Biochemist: A phenylalanine on one of the target's helices faces the binder, with glutamates close by. The target is a carrier domain-containing protein from Bacillota, and the binder is a nanobody.

Target sequence: MTIREAILQKIRGYQFVSAPVTGKSNLYTDLGFDSLSFVGLLFQIEEEYGITFGIMEMELCLQVDNLIAMTERKVREQDGNHD

Starting nanobody: QVQLVESGGGLVQPGGSLRLSCAASGFTISSAVLAWFRQAPGKEREGVSWLSSSGRRTTYVDSVKDRFTISRHNANNTVYLQMNMLKPEDTAIYYCAALDLSGTDSGGGPKYYWGQGTQVTVSS

The predicted pose of the binder on its target:
């Protein structure tokens, strides 16, 4: 399962999510997330991939495509980065 | 029946400390993302602190960073907020909240739980 598919599946798992989830969706305004469910979603992703979202990065992740891209980038850095 | 019951609030002078407790029943806190929220008079309720279900990840709003610490004790099913260097701006009702993830493997979604709140007043 791709990172994109996995993140979309996690978002769709929240019971209050009734609208179609697309890459352009905003978690707060389009999908009914609040700060508890949003931070909860980010923590789920961090645990699955062994990554960490910074506080400044979290606000960018309210749009689904940005969340996916940020996750993909952080996984790439983790896997290919031996700094 | 799920309950979150906060305690430990009160009146404290600026610079003082308080420790809030939130006793959980009806679910296991190690299966949940745990949080503290607060609501000051005339303001919207805001998140203050979050703790991941694994216990390995915490985050804080900037205004409380380095002064507040969220923690939990799984055997007592209790979450805590240690509040140090308190300021008048911290005056609020503090709420314990949980996002219970235990049903996600069996097709259920995450579930929200909220406490009733405990008053913290920071005043000289």
């Amino acid at each position: 399962m791709t990172i994109r598919e996995a993140i979309l599946q996690k978002i769709r798992g929240y019971q209050f999510v009734s609208a179609p989830v697309t890459g352009k969706s905003n978690l707060y305004t389009d999908l009914g997330f609040d700060s508890l469910s949003f931070v909860g979603l980010l923590f789920q992703i961090e645990e699955e991939y062994g990554i960490t979202f910074g506080i400044m990065e979290m606000e960018l992740c309210l749009q689904v495509d940005n969340l996916i891209a940020m996750t993909e980038r952080k996984v790439r850095e983790q896997d290919g980065n031996h700094d | 029946q799920v309950q979150l019951v906060e305690s430990g609030g009160g009146l404290v002078q600026p610079g003082g400390s308080l420790r809030l407790s939130c006793a959980a029943s009806g679910f296991t806190i190690s299966s949940a993302v745990l949080a503290w929220f607060r609501q000051a008079p005339g303001k919207e309720r805001e998140g203050v602190s979050w703790l991941s279900s694994s216990g390995r990840r915490t985050t804080y709003v900037d205004s409380v960073k380095d002064r507040f610490t969220i923690s939990r004790h799984n055997a007592n099913n209790t979450v805590y907020l240690q509040m140090n260097m308190l300021k008048p701006e911290d005056t609020a009702i503090y709420y314990c909240a949980a996002l219970d993830l235990s049903g996600t493997d069996s097709g259920g979604g995450p579930k929200y739980y909220w406490g009733q709140g405990t008053q913290v007043t920071v005043s000289s």

What sits against that ring?

Structural biologist: It is the target's Phe43, covered by Val33 of the nanobody's CDR1 and much of CDR2, while CDR3 lies over the target's Tyr14, Phe16 and Leu36. Numbering runs sequentially along each chain, not by an antibody scheme. All structures and binding effects here are computed; none is measured.

Biochemist: Ser106, in CDR3, has no lasting contact with the target. Does S106T hurt binding?

Structural biologist: No, it is predicted to help, and this becomes the best design so far. Thr106 also stays clear of the target. The binder's Leu99 trades the target's Tyr14 for Ser37, so the branched side chain may act indirectly, through loop shape.

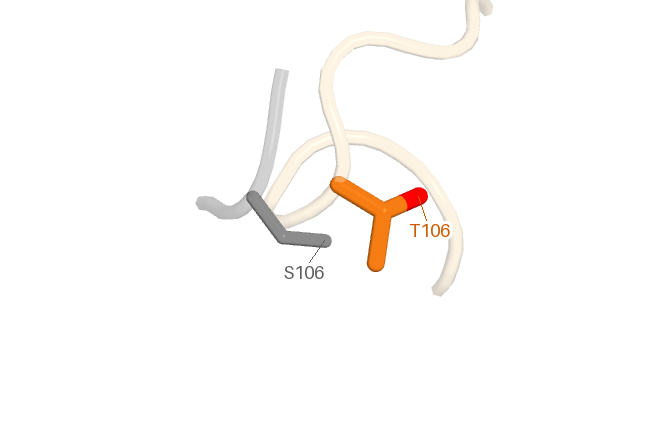
S106T, with no target residue near enough to draw; close-ups show old side chains in gray, new ones in orange and target residues in blue. Dashes in these pictures mark polar contacts in a single prediction; some don't hold up in repeat predictions, and the text doesn't count them.

Biochemist: Ser102, in the same loop, also lacks a steady partner. Is the S102G mutant stronger or weaker?

Structural biologist: Much weaker, by prediction. Gly102 makes no steady contact either, so contacts don't explain it. Glycine may leave the loop too flexible.

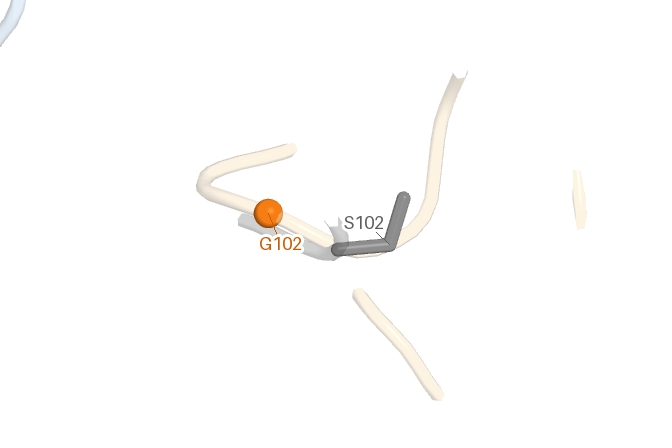
S102G, with no target residue close enough to show.

Biochemist: Help me understand L51I in CDR2 with L101K and Y112F in CDR3. Leu51 grazes the target's Phe43, and Leu101 its Tyr14 and Gln44. Tyr112 rests against Phe16, Asp34 and Leu36, hydrogen bonding to Asp34 and Ser37.

Structural biologist: Predicted recognition suffers badly. Ile51 and Lys101 remain peripheral. Phe112 keeps hydrophobic contacts but has no hydroxyl for those hydrogen bonds. Leaving Asp34 without that partner could be costly, though the other mutations may share the blame.

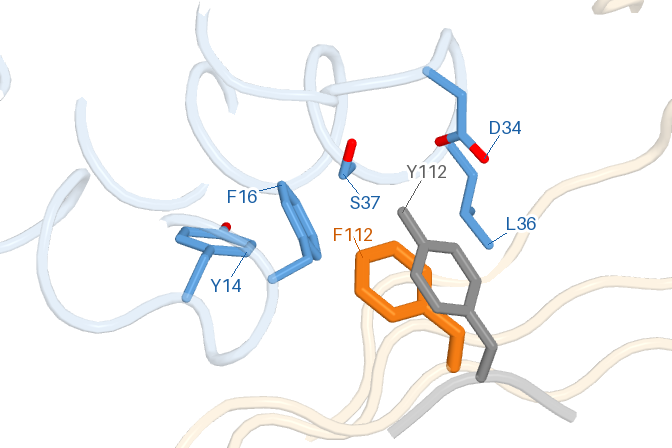
Y112F beside the target's Tyr14, Phe16, Asp34, Leu36 and Ser37.

Biochemist: Arg57, in CDR2, lies against the target's Phe43, forms a salt bridge with Glu46 and hydrogen bonds to the Phe53 backbone. True or false: R57D changes binding very little.

Structural biologist: False; predicted binding deteriorates sharply, and the nanobody can no longer be placed reliably. Aspartate is probably too short for those contacts, and would bring negative charge toward Glu46.

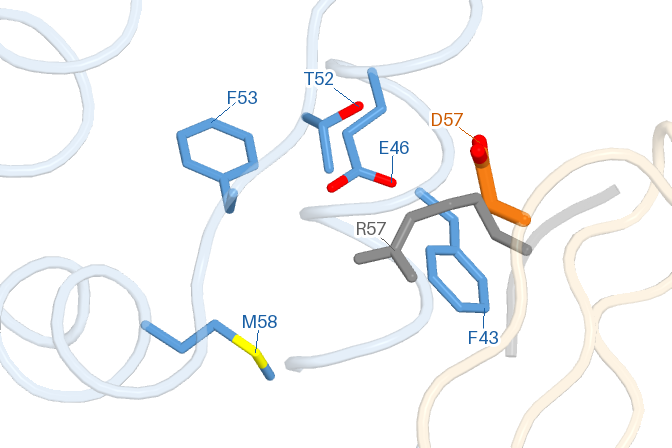
R57D with the target's Phe43, Glu46 and Phe53.

Biochemist: In CDR3, Gly103 has no steady contact, Gly109 brushes the target's Gly13 and Gln15, and Tyr112 still bonds to Asp34 and Ser37. What is the effect of G103P, G109P and Y112R?

Structural biologist: Positive, in the predictions, and all three are carried forward. Arg112 keeps contact with Phe16 and Leu36, makes a salt bridge with Asp34 and hydrogen bonds to the Gly32 backbone. Pro109 settles against Gln15 and Phe16, while Pro103 stays off the target. Charge pairing and a stiffer loop are both plausible, but the credit can't be divided.

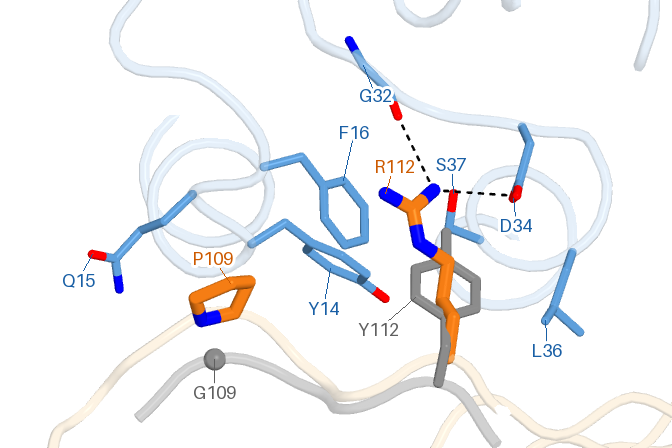
Y112R and G109P near the target's Gln15, Phe16, Gly32, Asp34 and Leu36.

Biochemist: Evaluate R57Y, L99F and G108S for affinity. Arg57 pairs with the target's Glu46; in CDR3, Leu99 contacts Leu36 and Ser37, and Gly108 skims Gln15.

Structural biologist: Predicted affinity falls steeply against the best design so far, with no trustworthy binding arrangement. Tyrosine cannot replace the salt bridge, and phenylalanine may crowd Leu36, but neither is tested alone.

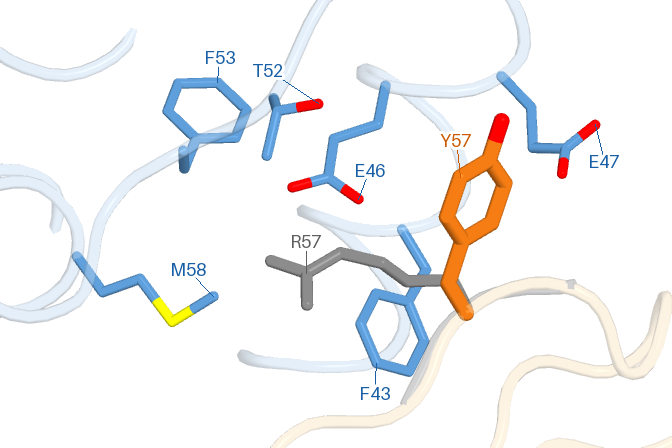
R57Y, laid onto the earlier design's pose, near the target's Phe43, Glu46 and Phe53.

Biochemist: Does L99P alone hurt, given that leucine's contacts with the target's Leu36 and Ser37?

Structural biologist: Yes, modelled binding is far worse. Pro99 reaches only Leu36. The binder's Pro109 also leaves Phe16, and its Trp50 loses a hydrogen bond to the Ser35 backbone. Proline probably fills less of the space and distorts the base of CDR3.

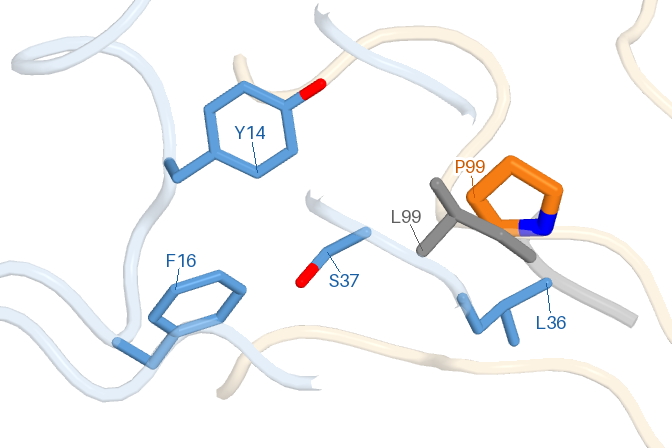
L99P with the target's Tyr14, Phe16, Leu36 and Ser37.

Biochemist: Stronger or weaker with T104I, P109G and R112Q, all in CDR3? Thr104 has no stable contact, Pro109 meets the target's Gln15 and Phe16, and Arg112 bridges to Asp34.

Structural biologist: Neither; the prediction is about equal, so the best design so far stands. Ile104 brushes Gln44, Gly109 brushes Gly13, and Gln112 hydrogen bonds to Asp34 while touching Leu36. A neutral donor may be enough for Asp34, though gains and losses could be cancelling.

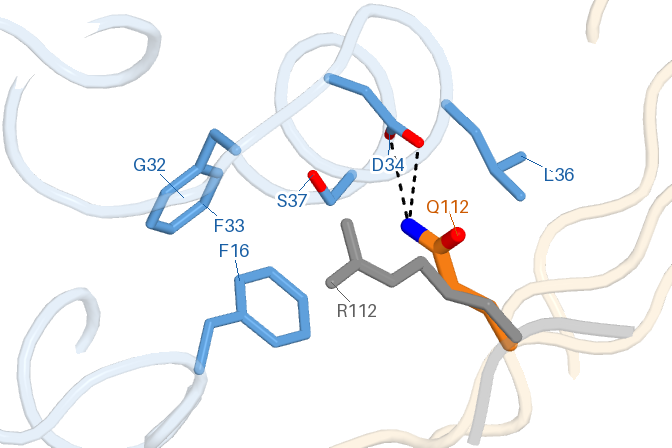
R112Q near the target's Phe16, Gly32, Asp34 and Leu36.

Biochemist: Ser52, in CDR2, sits against the target's Phe43. How does S52Y affect recognition?

Structural biologist: It is predicted to suffer greatly. Tyr52 touches Phe43, Gln44 and Glu47, even hydrogen bonding to the last, but the binder's Trp50 loses its bond to Ser35. The bulky ring may push the surfaces out of register, outweighing its added contacts.

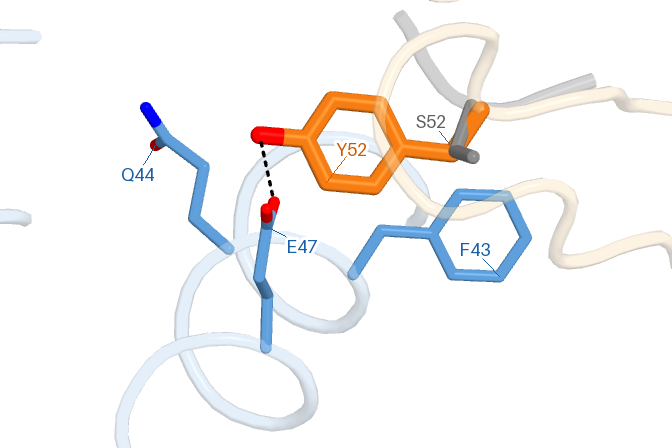
S52Y with the target's Phe43, Gln44 and Glu47.

Biochemist: Ser54, in CDR2, hydrogen bonds to the target's Glu47. In CDR3, Leu101 grazes Tyr14 and Gln44, and Pro110 lies against Tyr14 and Phe16. True or false: S54V, L101H and P110N together change little.

Structural biologist: False; computed binding deteriorates. Val54 touches Glu47 without a hydrogen bond, His101 only skims Tyr14, and Asn110 keeps Tyr14 but loses Phe16, as does the binder's Pro109. Poorer coverage of the aromatic patch is one possible cause.

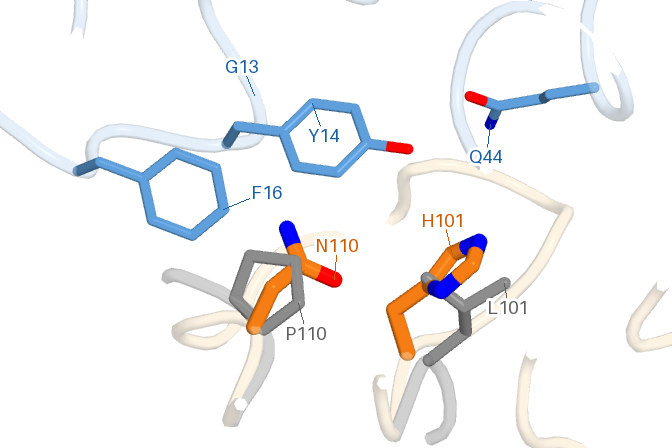
P110N and L101H near the target's Tyr14, Phe16 and Gln44.

Biochemist: Arg56, in CDR2, forms a salt bridge with the target's Glu47. What is the effect of R56F?

Structural biologist: Neutral, as modelled, and it isn't kept. Phe56 finds no steady partner, and the binder's Ser54 lets go of Glu47 too. These bonds seem to add little, perhaps because water competes for them.

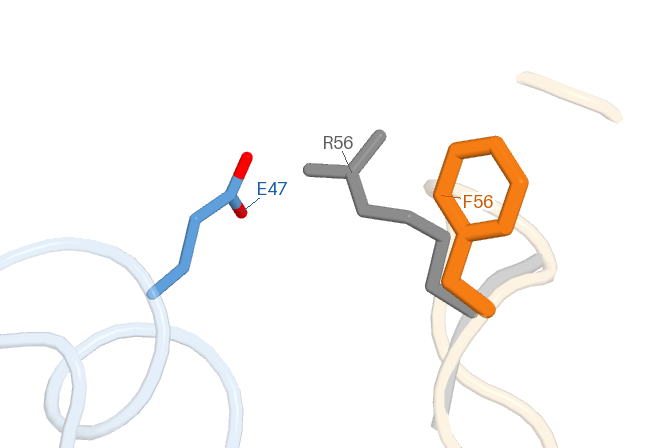
R56F near the target's Glu47.

Biochemist: Ala97, at the start of CDR3, only just reaches the target's Leu36. Evaluate A97V.

Structural biologist: Predicted affinity decreases. Val97 gains no better hold on Leu36, while the binder's Trp50 and Arg112 lose their hydrogen bonds to the target's backbone. The extra bulk may displace its neighbours.

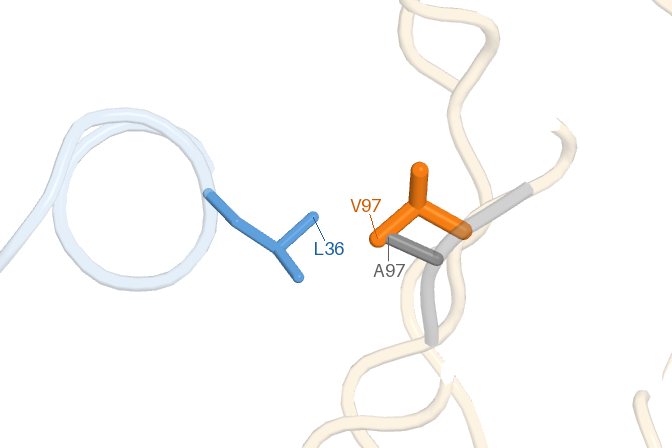
A97V beside the target's Leu36.

Biochemist: Do R57K, L99I and P110E hurt? Arg57 engages the target's Phe43, Glu46 and Phe53, Leu99 its Leu36 and Ser37, and Pro110 its Tyr14 and Phe16.

Structural biologist: Yes, severely, according to the prediction. Lys57 keeps the Glu46 salt bridge, though its hydrogen bonds move to Thr52 and the Ile51 backbone. Ile99 retains leucine's partners. Glu110 leaves both aromatic rings and merely brushes Gln15, the most visible loss, but the cause isn't isolated.

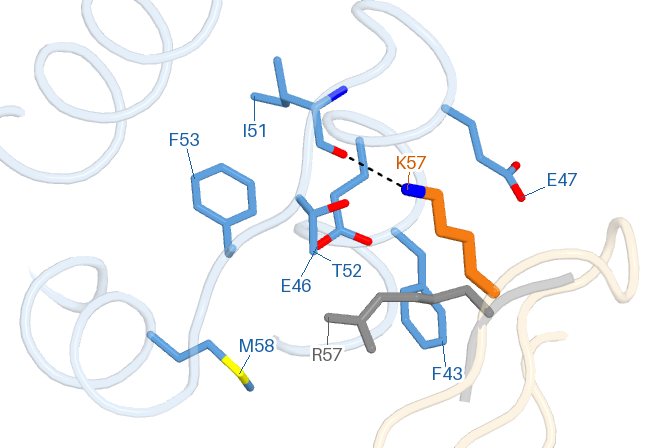
R57K with the target's Phe43, Glu46, Ile51, Thr52 and Phe53.

Biochemist: Is the L99N mutant stronger or weaker, with asparagine where leucine meets the target's Leu36 and Ser37?

Structural biologist: Weaker, in the model. Asn99 still touches Leu36 and hydrogen bonds to Ser37, but the binder's Trp50 slips off Leu36. The new bond probably doesn't repay burying a polar amide where leucine's shape and hydrophobicity fit.

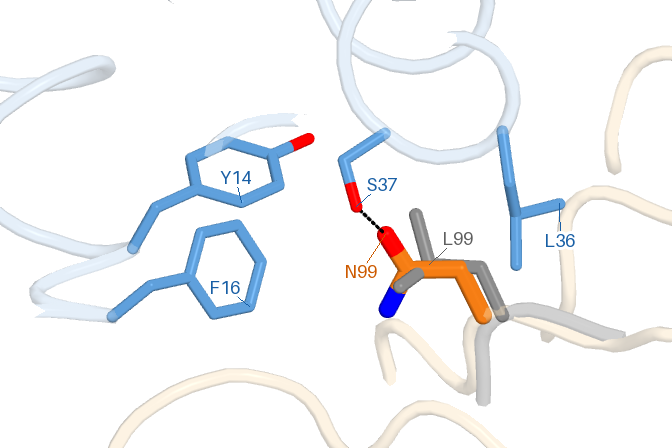
L99N with the target's Tyr14, Phe16, Leu36 and Ser37.

Biochemist: What happens to recognition with S54N, G108D and P110A? Ser54 bonds to the target's Glu47, Gly108 skims Gln15, and Pro110 covers Tyr14 and Phe16.

Structural biologist: It is expected to suffer heavily. Asn54 preserves the hydrogen bond, Asp108 has no steady contact, and Ala110 holds only Tyr14. The binder's Pro109 again leaves Phe16. Pro110 may shape this stretch, although it never changes alone.

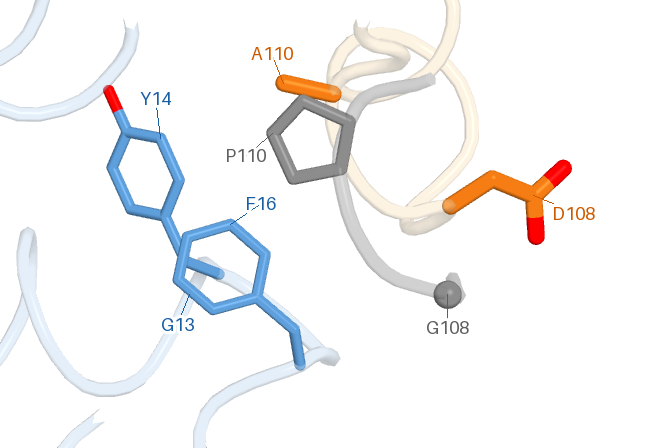
P110A and G108D near the target's Gly13, Tyr14 and Phe16.

Biochemist: Pro109 rests against the target's Gln15 and Phe16. True or false: P109A makes very little difference.

Structural biologist: False; predicted binding improves, giving a new best design so far. Ala109 keeps only Gln15, and the binder's Trp50 loses Leu36, so contacts don't account for the gain. Alanine may let the loop settle with less strain.

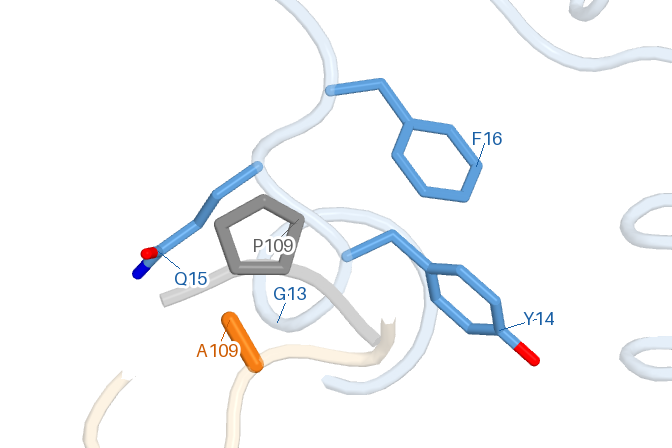
P109A near the target's Gly13, Tyr14, Gln15 and Phe16.

Biochemist: In CDR2, Arg57 and Thr59 both touch the target's Phe43, with Arg57 also bridging to Glu46. Leu99 now meets Tyr14, Leu36 and Ser37. What do R57S, T59A and L99I do?

Structural biologist: Negative, and strongly so in the prediction, which yields no dependable complex. Shortening both CDR2 side chains probably uncovers Phe43 and abandons Glu46. The share due to Ile99 is unknown.

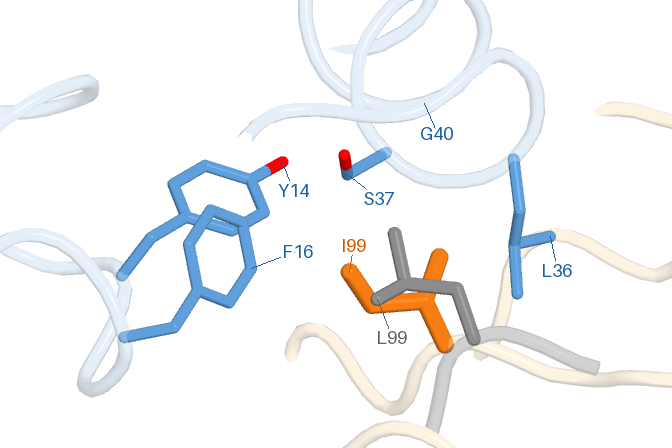
L99I near the target's Tyr14, Phe16, Leu36, Ser37 and Gly40.

Biochemist: Which design comes out best overall?

Structural biologist: The P109A mutant, which differs from the start by G103P, S106T, G109A and Y112R. It is predicted to bind far better than the starting nanobody, with a confidently modelled interface.

Final sequence: QVQLVESGGGLVQPGGSLRLSCAASGFTISSAVLAWFRQAPGKEREGVSWLSSSGRRTTYVDSVKDRFTISRHNANNTVYLQMNMLKPEDTAIYYCAALDLSPTDTGGAPKRYWGQGTQVTVSS

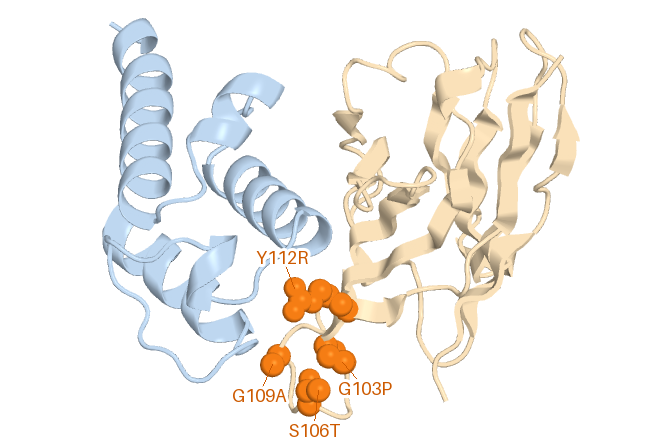
The final complex, with the target pale blue, the binder pale orange and side chains that differ from the start as orange spheres.

Biochemist: So what does this target want from a binder?

Structural biologist: The predictions favor surrounding the target's Phe43 with the binder's Val33, Trp50, a small residue at 52, Thr59 and Arg57. A long, positive side chain at 57 suits Glu46; every mutant without one loses a reliable fit. The salt bridge from Arg56 to Glu47 looks dispensable.

Over the target's Tyr14, Phe16 and Leu36, they favor leucine at 99 and, less certainly, proline at 110. Position 112 appears to need a hydrogen bond donor for Asp34, with arginine in the best design. Alanine is preferred to proline at 109, and threonine to serine at 106.

They argue against added bulk at 52 or 97, negative charge at 57, proline or asparagine at 99, and glycine at 102, since even CDR3 residues that stay off the target can shift predicted binding.